# Tuning a minibinder against a Kribbella acetyltransferase

Our target is a GCN5-related N-acetyltransferase from Kribbella: MEITDLRPDEYAEAARIWEASVRATHDFVTEADLDVFRPLVRAAFGQIEHLAGLRDGAGRLLGFAGAADGKLEMLFLAPASRGRGGGTLLLEHARGAFGVTAVDVNEQNHQAVGFYLHHGFQVVGRSAVDGTGKPYPLLHLRIAAQ

We start from this 75-residue minibinder: GIEEAAEYLQKALKEFANTPPSPEDAAKVEEVARRIARKAKGGEASEESLLRDLRELERILVRFFRKNSSLFIAV

Let's walk through the site. The binder's first and third helices lie against a largely hydrophobic stretch of the target, including Phe37, Leu40 and Ala44. Nearby, binder Arg66 and Lys67 form salt bridges with target Glu73. The binder's tail then reaches target Asp130, Trp18 and Leu75 through hydrogen bonds.

Every structure and outcome here is a computer prediction, unconfirmed by experiment. Each trial mutates the best binder so far, the incumbent, and is judged against it. Mutated residues always belong to the binder, and their contact partners to the target.

## Trial 1

We begin with p.Arg59Gly, p.Arg66Asn, p.Ile73Met and p.Val75Ile. Arg59 grazes Gln47, Arg66 meets Ile48 and Glu73, Ile73 rests on Asp104, and Val75 pairs backbones with target Leu75.

The variant ranks far worse. Both tail replacements add packing, but Asn66 offers Glu73 only a hydrogen bond, and binder Lys67 loses its salt bridge too. Lost charge pairing may be responsible, as may a helix-loosening glycine.

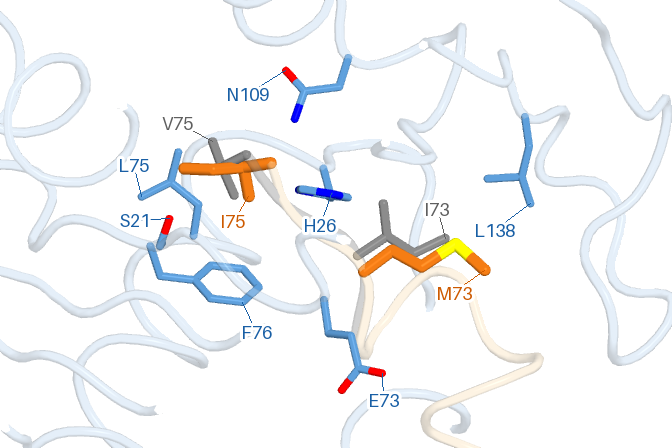
Mutations p.Val75Ile and p.Ile73Met near target Leu75, Phe76 and Leu138, with old side chains gray, new ones orange and target residues blue. These views use one predicted model apiece and draw its polar contacts as dashes; some don't hold up in repeat predictions, and the text doesn't count them.

## Trial 2

Next come p.Glu15Phe, p.Arg63Ser, p.Ala74Trp and p.Val75Trp. Glu15 forms a salt bridge with Lys134, Arg63 and Ala74 hardly reach the target, and Val75 bonds to Leu75's backbone.

This design underperforms in silico. Trp74 finds Thr25, His26 and Phe76, and Trp75 finds Ala112, yet that salt bridge and backbone pairing both disappear. Perhaps the added packing cannot repay those losses.

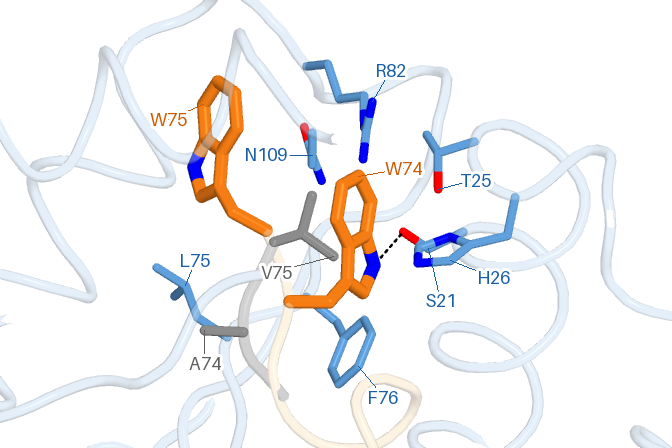
Mutations p.Val75Trp and p.Ala74Trp near target Thr25, His26 and Leu75.

## Trial 3

Now take p.Phe65Leu and p.Leu71Trp. Phe65 lies against Phe37, Leu40 and Thr132, while Leu71 touches Phe37 and hydrogen-bonds through its backbone to Trp18.

The pair ranks worse. Trp71 spreads across Trp18, Val22, Val29 and Leu34, but Leu65 no longer reaches Thr132, and binder Asn68 loses its backbone bond there. Either the smaller leucine or the bulky tryptophan could disturb the fit.

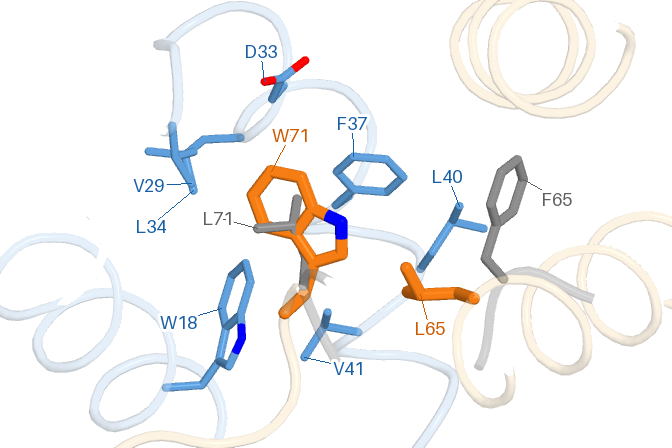
Mutations p.Leu71Trp and p.Phe65Leu beside target Trp18, Phe37 and Leu40.

## Trial 4

With p.Phe65Met and p.Arg66Asn, we replace the ring on target Phe37 and Leu40 and a charge facing Glu73.

The combination is predicted to be very harmful. No reliable pose emerges, so we can only suspect that losing both the ring and the charge leaves the helix poorly anchored.

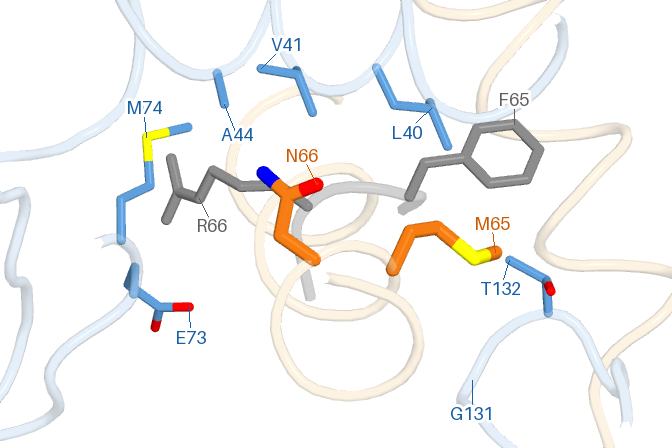
Mutations p.Arg66Asn and p.Phe65Met with target Leu40, Glu73 and Thr132.

## Trial 5

Consider p.Asn68Arg and p.Ser70Thr. Asn68 pairs backbones with Gly131 and Thr132, and Ser70 hydrogen-bonds to Asn106 and Asp130.

The ranking is essentially unchanged, so the incumbent stays. Arg68 keeps the Gly131 bond, and Thr70 keeps Asp130 while gaining Phe28, although the Thr132 and Asn106 bonds go. A small hydroxyl side chain seems to preserve enough of this network.

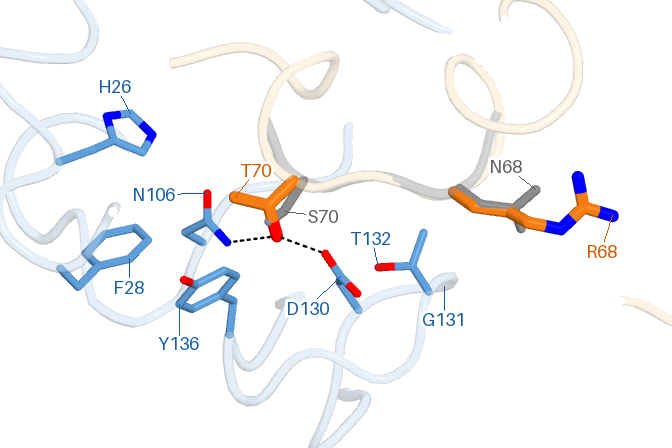
Mutations p.Ser70Thr and p.Asn68Arg near target Phe28, Asp130 and Gly131.

## Trial 6

Here we have p.Ala12Val and p.Phe72Arg. Ala12 touches Leu40, and Phe72 nestles among Phe37, Leu40, Val41 and Ala44.

In silico, this underperforms badly. Val12 still touches Leu40, but Arg72 abandons the hydrophobic patch and ends up near target Lys71, another positive charge. That mismatch is the likelier cause.

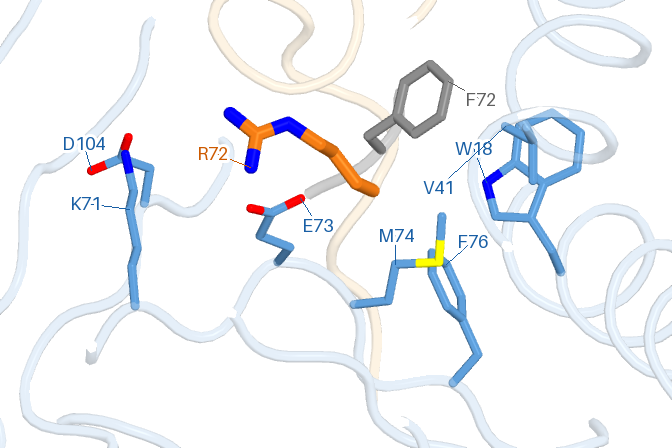
Mutation p.Phe72Arg with target Val41, Lys71 and Met74.

## Trial 7

In the tail, we try p.Leu71Met and p.Val75Trp. Leu71 leans on Phe37, and the two backbones bond to Trp18 and Leu75 respectively.

This variant outperforms the incumbent in silico, and both mutations carry forward. Those backbone bonds survive, while Met71 adds packing against Trp18, Val29 and Asp33, and Trp75 against Leu75 and Ala112. Flexible methionine plausibly suits this mostly hydrophobic recess, though we cannot divide the credit.

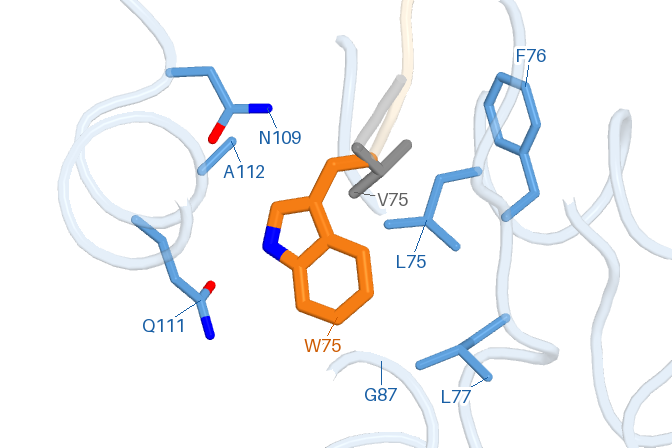
Mutation p.Val75Trp beside target Leu75, Asn109 and Ala112.

## Trial 8

The mutations are p.Thr19His, p.Phe65Met, p.Arg66Lys and p.Ala74Val. Thr19 and Phe65 both touch Thr132, Arg66 engages Gln47, Ile48 and Glu73, and Ala74 rests on Leu75.

Together they rank far worse. Lys66 touches Glu73 without a salt bridge, Met65 trades Thr132 for Val41, and Val74 makes only glancing contacts. Positive charge alone may not replace arginine's reach and hydrogen bonding.

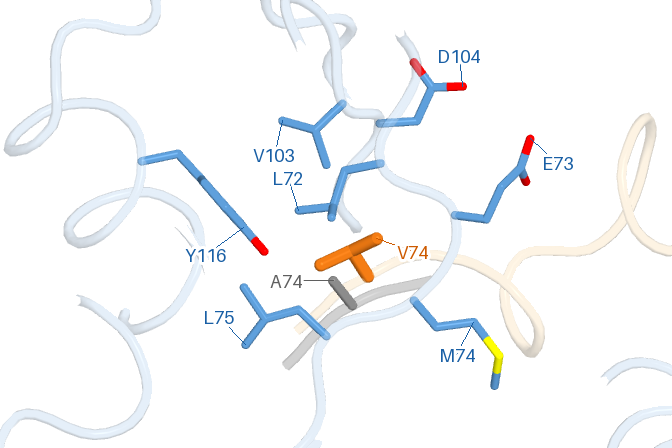
Mutation p.Ala74Val near target Leu75, Asp104 and Tyr116.

## Trial 9

What about p.Leu54Ala and p.Arg66Met? Leu54, in the third helix, has no lasting target contact, whereas Arg66 pairs with Glu73.

The change is predicted to be harmful. Met66 retains Ile48, but both salt bridges to Glu73 vanish, suggesting that packing is insufficient here. Trimming Leu54 could also weaken the binder's own fold.

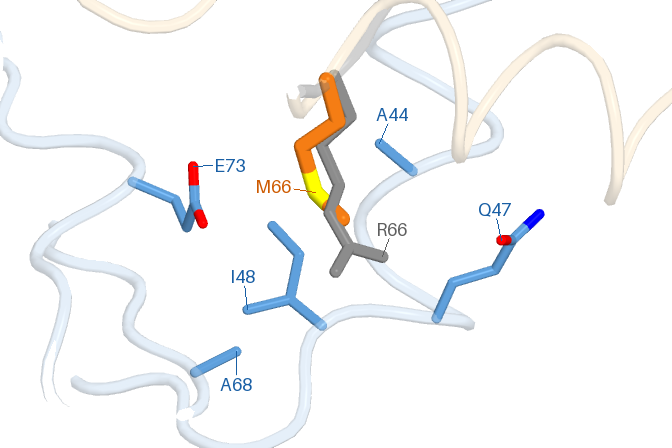
Mutation p.Arg66Met beside target Gln47, Ile48 and Glu73.

## Trial 10

We now combine p.Glu58Leu, p.Phe65Tyr, p.Met71Ala and p.Phe72Tyr. Glu58 touches Ala43, and the other three residues gather around Phe37.

The design ranks far worse and cannot be placed reliably on the target. Possibly, adding hydroxyls while removing most of methionine's side chain spoils the hydrophobic cluster.

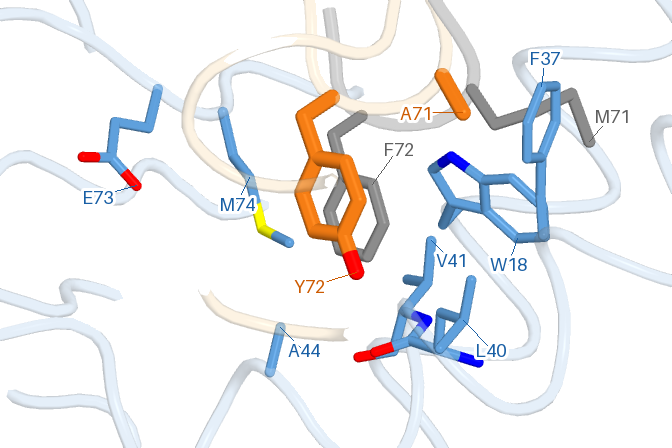
Mutations p.Phe72Tyr and p.Met71Ala with target Trp18, Phe37 and Val41.

## Trial 11

This trial brings p.Val62Met, p.Ser70Gln, p.Met71Ser and p.Ile73Leu. Val62 sits against Leu40 and Ala44, Ser70 bonds to Asp130, Met71 meets Trp18, and Ile73 contacts Asp104, Val105 and Leu138.

We get a far worse ranking, with no dependable pose to explain it. One guess is that small, polar serine leaves methionine's recess unfilled.

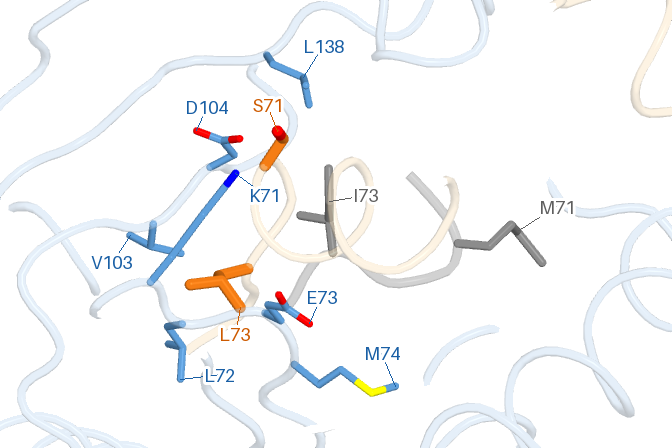
Mutations p.Ile73Leu and p.Met71Ser, overlaid on the incumbent's pose, near target Asp104 and Leu138.

## Trial 12

Now look at p.Val62Trp and p.Phe72Tyr. Both original residues touch Leu40 and Ala44, and Phe72 also meets Phe37, Val41 and Met74.

The predicted harm is large. The binder shifts, Trp62 moves toward Ile48, and Tyr72 leaves its patch for Phe76. Extra bulk against the target's helix, or a hydroxyl in nonpolar surroundings, could drive that rearrangement.

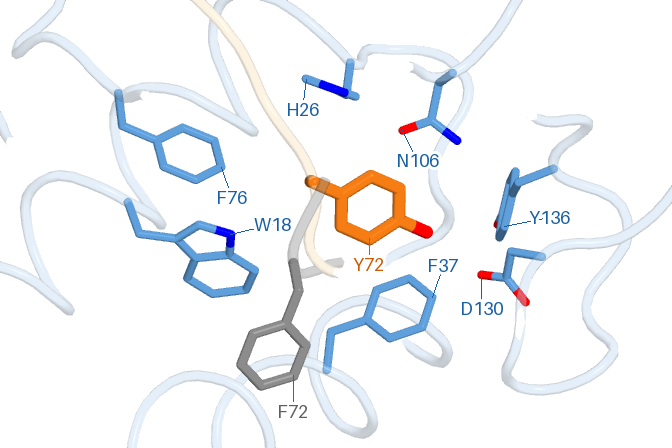
Mutation p.Phe72Tyr with target Trp18, Phe37 and Phe76.

## Trial 13

Next are p.Lys11Arg, p.Pro21Ala, p.Ile36Val and p.Trp75Asn. Lys11 brushes target Val36, binder Pro21 and Ile36 lack stable contacts, and Trp75 lies against Leu75 and Ala112.

This set ranks better, so all four mutations join the incumbent. Asn75 gives up tryptophan's packing but keeps the backbone bond to Leu75. Binder Pro20 now touches Thr132 and Gly133, perhaps because changing its neighbour relaxes the loop. The contacts do not clearly explain the gain.

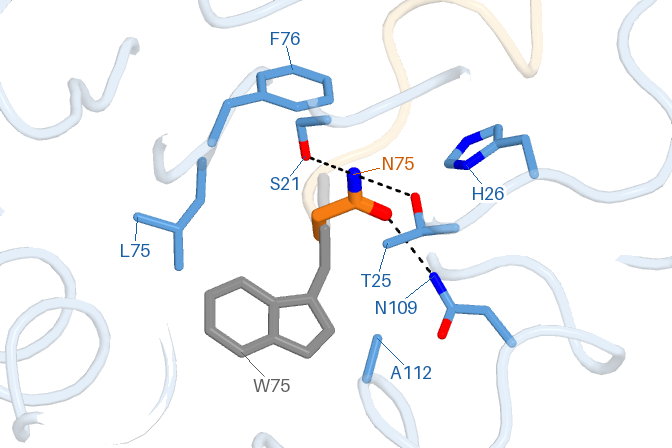
Mutation p.Trp75Asn near target Leu75, Asn109 and Ala112.

## Trial 14

Take p.Arg66Tyr with p.Phe72Trp. Arg66 bonds to Gln47 and Glu73, while Phe72 contacts Phe37, Val41, Ala44 and Met74.

The variant underperforms by a wide margin in silico. Tyr66 touches Glu73 but cannot form a salt bridge, and Trp72 gains Leu40 while losing Phe37 and Ala44. Both charge and ring shape may matter.

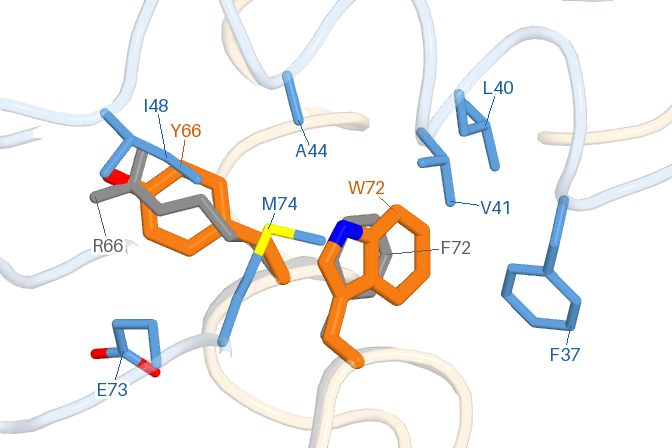
Mutations p.Phe72Trp and p.Arg66Tyr beside target Val41, Glu73 and Met74.

## Trial 15

Here come p.Arg59His, p.Arg63His, p.Ser69His and p.Ser70Met. Both arginines lie near Gln47, Ser69 touches Phe37, and Ser70 hydrogen-bonds to Asn106 and Asp130.

These are predicted to be strongly harmful. His59, His69 and Met70 add contacts, but Ser70's side-chain hydrogen bonds go, as does binder Asn68's bond to Thr132. This polar spot appears to favor a hydroxyl over bulk.

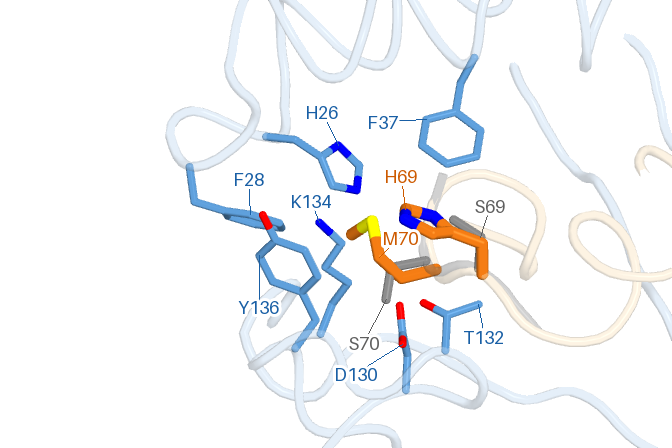
Mutations p.Ser70Met and p.Ser69His near target Phe28, Phe37 and Asp130.

## Trial 16

We turn to p.Arg63Thr, p.Ser69Arg, p.Met71Asn and p.Asn75Leu. Arg63 skims Gln47, Ser69 and Met71 share Phe37, and Asn75 pairs backbones with target Leu75.

The result ranks far worse. In a shifted pose, Asn71 leaves the Trp18 recess for Asp104, Arg69 loses Phe37, and the terminal backbone bond disappears. A polar residue at binder position 71 may remove an anchor.

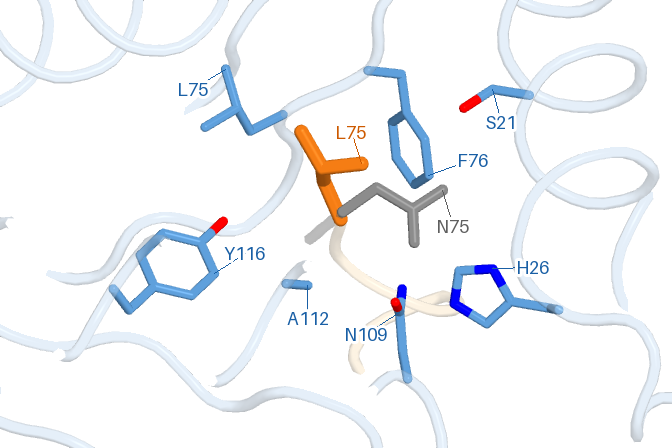
Mutation p.Asn75Leu with target Leu75, Phe76 and Ala112.

## Trial 17

Consider p.Arg59Ser, p.Val62Leu, p.Ser70Tyr and p.Asn75Val. Arg59 and Val62 contact Gln47, Ser70 bonds to Asn106 and Asp130, and Asn75 bonds to target Leu75.

In silico, the design underperforms heavily. Leu62 keeps valine's partners and Val75 keeps the backbone bond, but Tyr70 loses serine's side-chain hydrogen bonds, and binder Lys67 loses its salt bridge. Tyrosine probably holds its hydroxyl too far out to substitute.

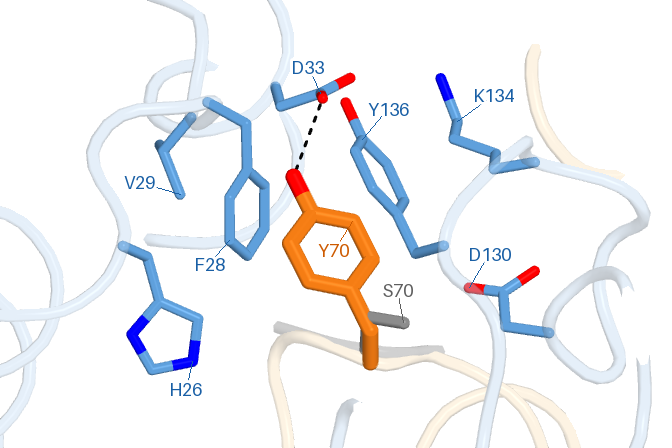
Mutation p.Ser70Tyr beside target His26, Phe28 and Asp130.

## What this target wants

The best design comes from trial 13 and ranks far better than the start. It carries p.Lys11Arg, p.Pro21Ala, p.Ile36Val, p.Leu71Met and p.Val75Asn.

Here is its sequence: GIEEAAEYLQRALKEFANTPASPEDAAKVEEVARRVARKAKGGEASEESLLRDLRELERILVRFFRKNSSMFIAN

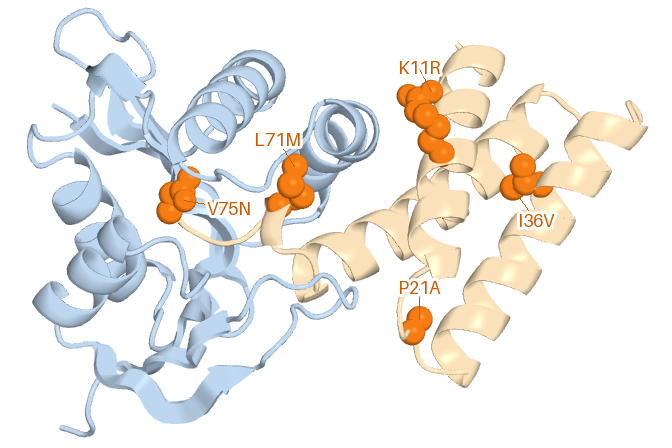
The final complex, with the target pale blue, the binder pale orange and side chains that differ from the start as orange spheres.

Because mutations always arrive in groups, our lessons are inferences. The predictions favor a hydrophobic core of binder Val62, Phe65 and Phe72 against the target helix spanning Phe37 to Ala44, with flexible Met71 reaching Trp18. Around that core, they favor arginine at binder position 66 for Glu73, and a small hydroxyl side chain at 70 for Asp130. At binder position 75, backbone pairing with target Leu75 seems more important than side-chain size.

The predictions disfavor designs that replace Arg66 or either core phenylalanine, put bulky residues at 62 or 70, or make position 71 tiny or polar. Above all, they favor extra packing when it leaves the existing salt bridges and hydrogen bonds in place.